The target was dUTP diphosphatase from a Chloroflexota bacterium.

Target sequence: MQHKINIAKLHEEAIVPRKQTELATGFDLHACLNVDSITISTSPQLIPTGIAIEIPYGLDVQIRPRSGLTAKGIIAGYGTIDADYRGELFVTLYCLESLKEYTIENHDRIAQLIISKTAPINWEIVNSLDKTSRGNKGHGSTGRK

Starting minibinder sequence: MKKKMTKEELNSLLRLFRILRKLAKKEEEDGINYKEDVEEIKKKYKKKFENEYGINLMPDEELKRLFNEFMDKPMTSEQVKIAVEIVEERLKE

The two are predicted to dock like this:
Amino acid sequence: MQHKINIAKLHEEAIVPRKQTELATGFDLHACLNVDSITISTSPQLIPTGIAIEIPYGLDVQIRPRSGLTAKGIIAGYGTIDADYRGELFVTLYCLESLKEYTIENHDRIAQLIISKTAPINWEIVNSLDKTSRGNKGHGSTGRK
Amino acid sequence: MKKKMTKEELNSLLRLFRILRKLAKKEEEDGINYKEDVEEIKKKYKKKFENEYGINLMPDEELKRLFNEFMDKPMTSEQVKIAVEIVEERLKE
């Protein structure tokens, strides 16, 4: 069954998130500015999208970066949208030091929404885990944060 | 021959035409389909000029023609660029 997510345009010029192609996983989020452009820097800044959503039970909606911007040194913070949040969606953007500044124009695609089903689970606490052929191997872990 | 449009009216047109140019350019360069969003934005500005400004575009026949043409059919970013330039010229008076 297809899920319905109610969306409100808080600004009449806001762009509804849409998939660019039928096979795209994300729905593009656009800047919705009351000016033609703003300049972001290495300090994180909240960029308005002009939309708010009503997430139904059982869905998870995440703000994820666009790879094209990330490749240029423009970073979007990951954002989980709580199901009871009804306010405007903002995207946190900042530049890597190597880029320093970047101009965001009104209606630029600045991030994407990824929508998934939540998985209902119960934790079962155990003393040990079953071994697999992979075991503790096969992963390069840095543990860095 | 005709009364001037107010600065507020000209700035509203300018914002509309800049939005239309930007979205048309993105469609032309990147293939992104903004048709539905463009139609909603056009409806906003049609209502705005009808309700808040009355038919104030009627005093400027060139801008009236451009506005009506752009409400009725799709246009290229280059066609809209010309409209942006006309509004910018009017604002310099």

All structures and binding outcomes here were predicted in silico, and none was measured.

The first candidate put aspartate in place of Asn33, in a binder loop, and what it produced was unaltered predicted binding. Asn33 had made no lasting contact, while the aspartate formed a backbone hydrogen bond with the target's Arg18. That extra bond brought no evident advantage, and the starting design remained the running best.

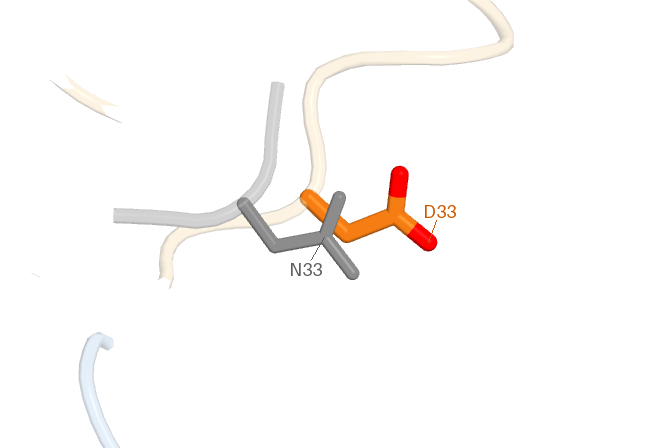
Aspartate (orange) in place of Asn33 (gray), with no target residue near enough to be drawn in blue. Here and below, any dashes link polar atoms that lie close in one sampled model; the description keeps to bonds found in a majority of the models.

Histidine in place of Glu40, on the binder's second helix, was predicted to be probably indistinguishable from the running best. A salt bridge to the target's Lys9 gave way to packing against its Glu12, and the binder's Tyr34 switched its hydrogen bond from target His30 to Arg109. These and other shifts may have cancelled out, and the mutation was dropped.

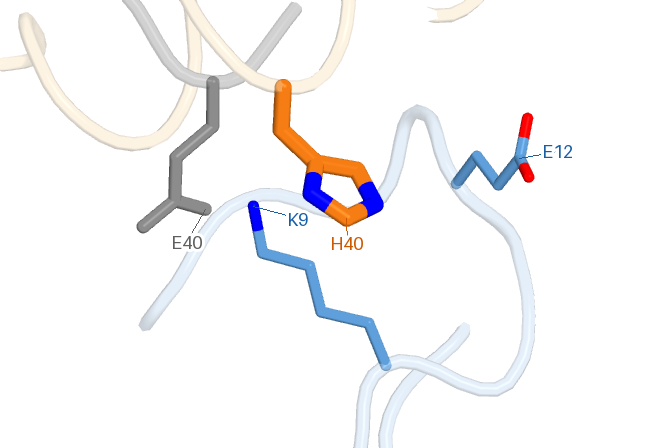
Histidine in place of Glu40, with the target's Lys9 and Glu12.

The next candidate combined asparagine in place of Lys26, on the first helix, with threonine in place of Ile32, in the loop. The prediction placed it above the running best. Lys26 had only grazed the target's Asp108, whereas asparagine lay against target Arg109 and hydrogen-bonded to it. Threonine traded the isoleucine's packing on target Gln20 and Arg109 for another hydrogen bond to that arginine, and the binder's Asp30 engaged Gln20. Arginine has several hydrogen bond donors, so offering it acceptors plausibly helped, though neither mutation could be credited alone. Both were carried forward.

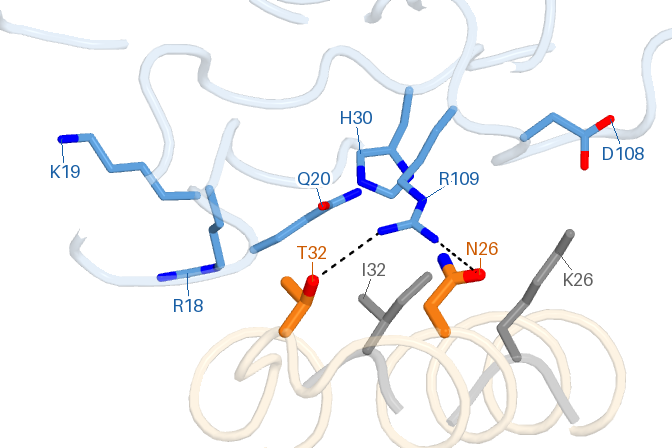
Asparagine in place of Lys26 and threonine in place of Ile32, with the target's Arg18, Lys19, Gln20, His30, Asp108 and Arg109.

With asparagine in place of Lys22, on the first helix, the candidate and the running best were expected to bind about the same. The lysine had formed salt bridges with the target's Glu105 and Asp108 and rested against its His107. Asparagine instead hydrogen-bonded to the backbone of target Asn106, while the binder's Arg15, Arg18 and Leu23 gained packing. The salt bridges thus appeared replaceable, but with nothing gained, Lys22 stayed.

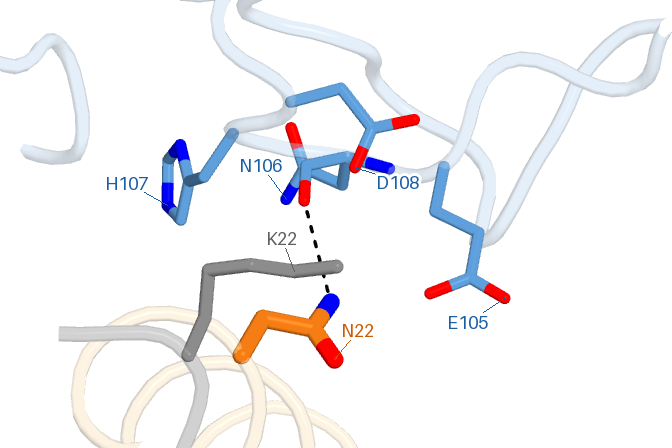
Asparagine in place of Lys22, with the target's Glu105, Asn106, His107 and Asp108.

Isoleucine in place of the binder's Arg18, together with lysine in place of Glu29, produced weaker predicted binding. Both sat on the first helix. Isoleucine lost the salt bridge to the target's Asp36 and found no other partner, while position 29 only brushed target Arg109 before and after. The binder's Asp37 also stopped packing against target Ile15. The lost bridge was a likely cause, although placing a positive charge near Arg109 could have contributed. Neither mutation was kept.

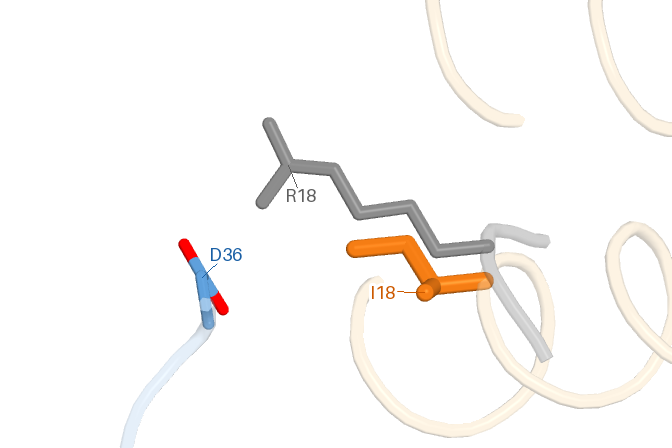
Isoleucine in place of the binder's Arg18, with the target's Asp36.

Methionine in place of Tyr34, in the loop, was flagged by the prediction as probably far looser than the running best. The tyrosine had nestled against the target's Ile15, Arg18 and His30. With methionine, no reliable bound arrangement emerged, so there were no new contacts to interpret. A flexible chain may have been a poor substitute for a rigid ring with a polar tip, and Tyr34 stayed.

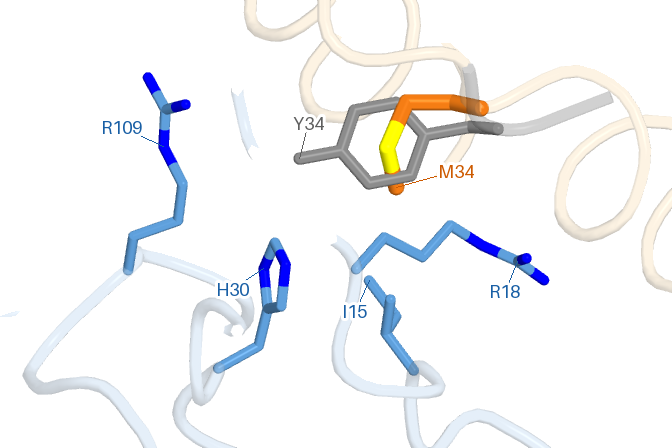
Methionine in place of Tyr34, with the target's Ile15, Arg18, His30 and Arg109.

Modelling of histidine in place of Lys22 put it far below the running best, and it was discarded. Histidine gave up the salt bridges to the target's Glu105 and Asp108, packed against its His107 and Asp108, and hydrogen-bonded to the His107 backbone. Asparagine had shed the same bridges harmlessly, so lost charge alone was an unlikely reason. The ring may have fitted awkwardly, since binder Asp37 lost its packing on target Ile15, but the contacts did not explain so large a drop.

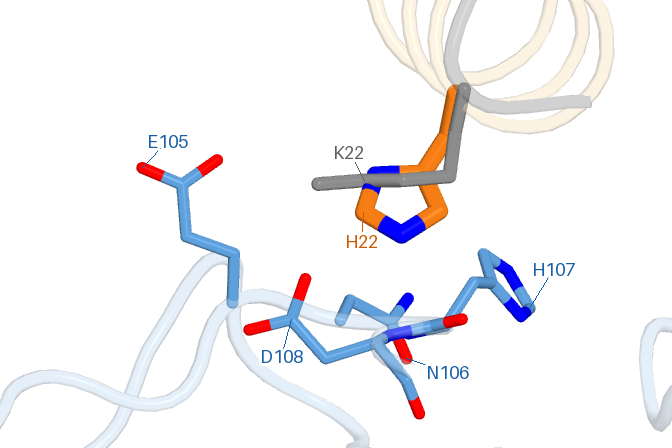
Histidine in place of Lys22, with the target's Glu105, Asn106, His107 and Asp108.

Set against the running best, the candidate with phenylalanine in place of Tyr34 was predicted to bind far more weakly. Where tyrosine had packed against the target's Ile15, Arg18 and His30, this candidate could not be positioned with confidence. Phenylalanine lacks only the hydroxyl, which suggested that a ring alone was insufficient. Tyr34 had hydrogen-bonded to target His30 in the starting design, hinting at a polar role for that group. Tyrosine was retained.

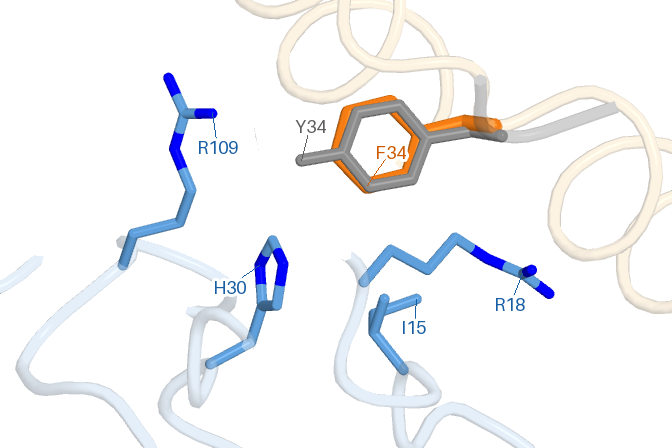
Phenylalanine in place of Tyr34, with the target's Ile15, Arg18, His30 and Arg109.

What glutamate in place of Asp37 produced, on the second helix, was weaker computed binding. Aspartate had packed against the target's Ile15, hydrogen-bonded to the backbone of its Val16 and formed a salt bridge with its Arg18. Glutamate preserved only the bridge. A backbone partner cannot adjust as a long side chain can, so the extra methylene probably spoiled the fit. Asp37 stayed.

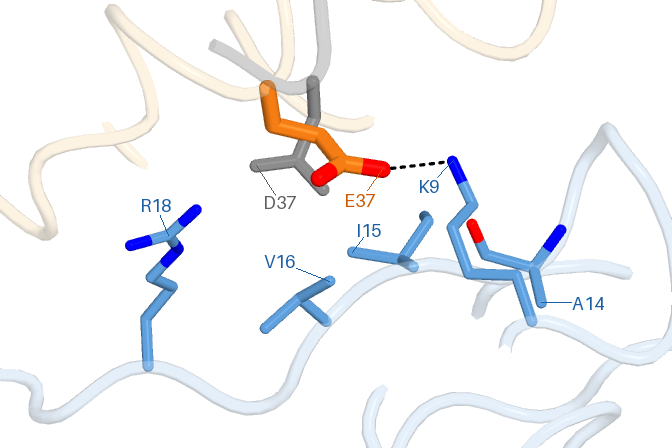
Glutamate in place of Asp37, with the target's Lys9, Ala14, Ile15, Val16 and Arg18.

Tryptophan in place of Glu36, also on the second helix, came out of the modelling as probably indistinguishable from the running best. The salt bridge to the target's Arg18 was exchanged for packing on its Lys9 and Val16, and binder Glu40 lost its bridge to that lysine. The new packing may only have repaid the lost charge pairs, and the mutation was left behind.

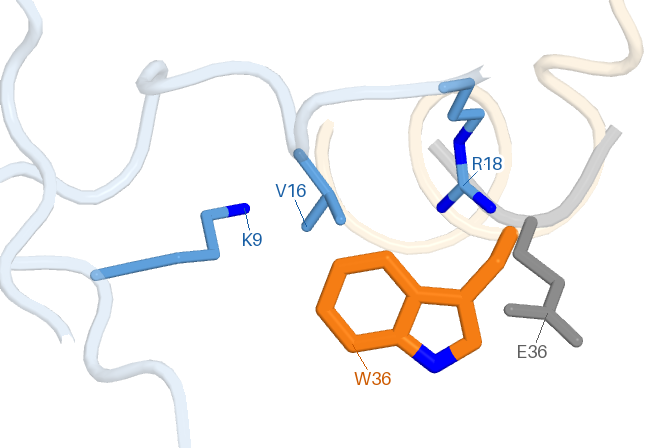
Tryptophan in place of Glu36, with the target's Lys9, Val16 and Arg18.

Histidine in place of Glu40 came up again, now alongside Asn26 and Thr32, and the prediction placed it level with the running best. The bridge to the target's Lys9 disappeared, and histidine merely skimmed that residue and target Glu12. The binder's Lys44 also lost its bridge to Glu12. Neither pairing seemed to contribute much, and Glu40 remained.

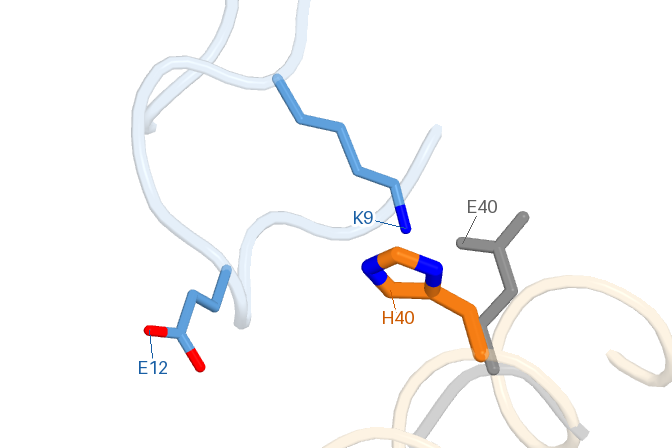
Histidine in place of Glu40, shown with the target's Lys9 and Glu12.

The candidate with arginine in place of Leu23, on the first helix, was expected to bind far more weakly than the running best. Leucine had made a hydrophobic contact with the target's Ile15, and with arginine no dependable complex was found. Burying a long, charged side chain against a nonpolar one is costly, which may have disrupted the whole fit. Leu23 was kept.

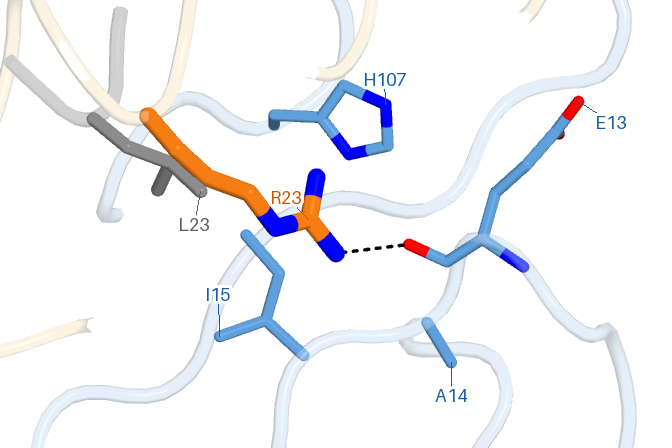
Arginine in place of Leu23, with the target's Glu13, Ala14, Ile15 and His107.

Tyrosine in place of Asn26 produced tighter predicted binding. Asparagine had engaged only the target's Arg109. From the same spot on the first helix, tyrosine packed against both target His30 and Arg109 and hydrogen-bonded to the arginine's backbone, while binder Tyr34 gained a hydrogen bond to Arg109. A longer neutral side chain able to reach the target's backbone plausibly suited this site. The candidate became the running best.

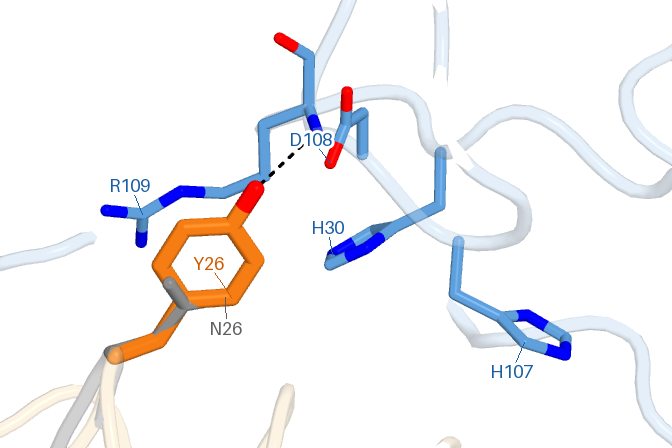
Tyrosine in place of Asn26, with the target's His30, His107, Asp108 and Arg109.

Leucine in place of Arg15, on the first helix, was predicted to be probably looser than the running best. Leucine still lay against the target's Glu13, but could reproduce neither the salt bridge to it nor the hydrogen bond to the backbone of target Leu33. Elsewhere, binder Asp37 lost its packing on target Ile15, and binder Lys44 lost its salt bridges and sat near target Lys9. Packing alone seemed inadequate at position 15, and arginine stayed.

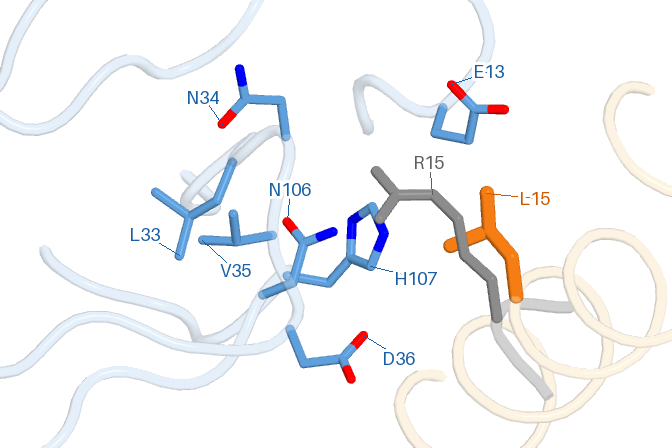
Leucine in place of Arg15, with target residues including Glu13, Leu33 and Asn34.

Modelling of threonine in place of Glu29 placed it level with the running best. Neither side chain held a steady contact with the target, so this first-helix position probably had little part in the interface. The mutation was not taken up.

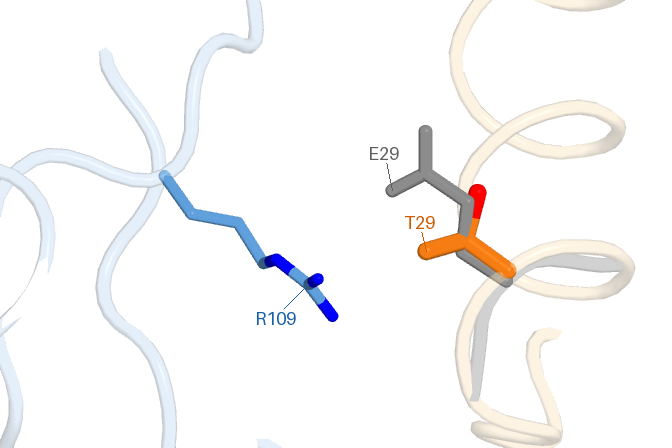
Threonine in place of Glu29, with the target's Arg109.

Compared with the running best, the candidate with leucine in place of Lys44, on the second helix, was predicted to bind more tightly. Leucine kept the packing against the target's Glu12 while giving up salt bridges to its Glu12 and Glu13, and binder Ile41 settled against Glu13. Exposed salt bridges often barely repay the cost of shedding water, so closer nonpolar packing may have been worth more here. Leu44 was carried forward.

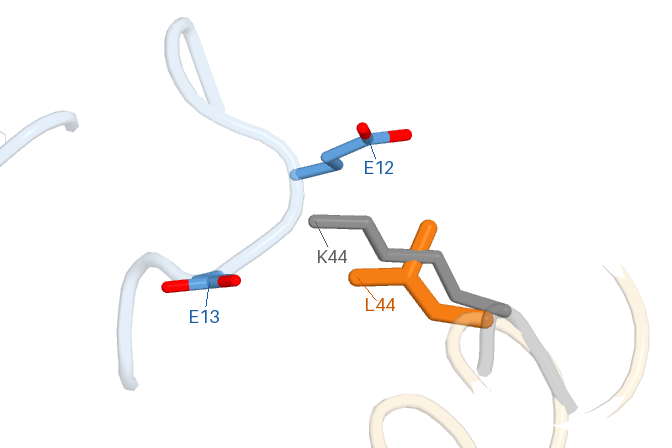
Leucine in place of Lys44, with the target's Glu12 and Glu13.

What glutamine in place of Tyr26 produced was essentially unaltered predicted binding. Glutamine still packed against the target's Arg109, lost the ring's contacts with its His30 and Asp108, and moved the backbone hydrogen bond from Arg109 to target His107. Among other shifts, binder Thr32 and Tyr34 lost their hydrogen bonds to Arg109, while binder Arg18 gained packing on target Asp36. The tie suggested that reaching the backbone mattered more than having a ring. Tyr26 stayed.

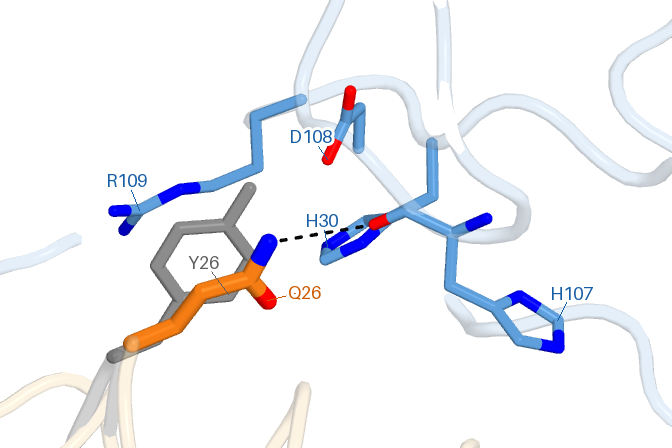
Glutamine in place of Tyr26, with the target's His30, His107, Asp108 and Arg109.

The best design overall carried tyrosine in place of Lys26, threonine in place of Ile32 and leucine in place of Lys44. It was predicted to bind far better than the starting design, and its interface was modelled with confidence.

Final sequence: MKKKMTKEELNSLLRLFRILRKLAKYEEEDGTNYKEDVEEIKKLYKKKFENEYGINLMPDEELKRLFNEFMDKPMTSEQVKIAVEIVEERLKE

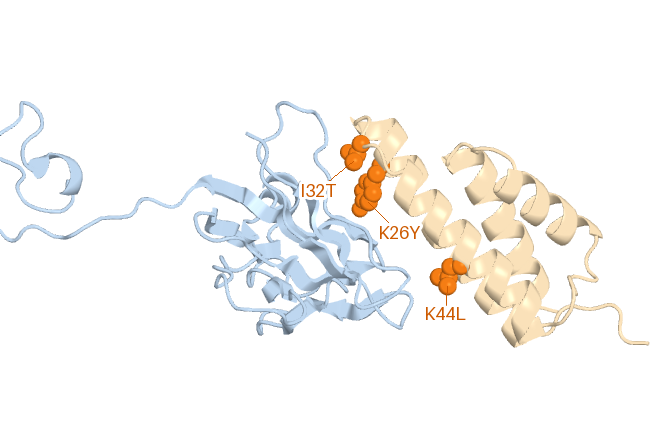
The whole final complex, with the target in pale blue, the binder in pale orange and the side chains that differ from the start as orange spheres.

Against this target, the predictions favored a binder that gathered Leu23, Tyr34 and Asp37 around the target's Ile15. That meant a nonpolar side chain at position 23, a ring with its hydroxyl at 34, and a short acid at 37 that could bond to the backbone of target Val16. Every weaker candidate with interpretable contacts had lost the packing of Asp37 on Ile15. The predictions also favored arginine at binder position 15, facing target Glu13, and probably at 18, facing target Asp36, although that position was never changed alone.

The predicted gains came with a long, neutral hydrogen-bonding residue at binder position 26, where tyrosine and glutamine did about equally well, and with leucine at 44 against target Glu12. Threonine at 32, beside target Arg109, belonged to a favored pair, but its own share was unknown. Binder positions 29, 33, 36 and 40 tolerated the single mutations tried without improving, and position 22 accepted lysine or asparagine. The predictions argued most strongly against histidine at 22, arginine at 23 and methionine or phenylalanine at 34, and also against lengthening Asp37 or making position 15 nonpolar.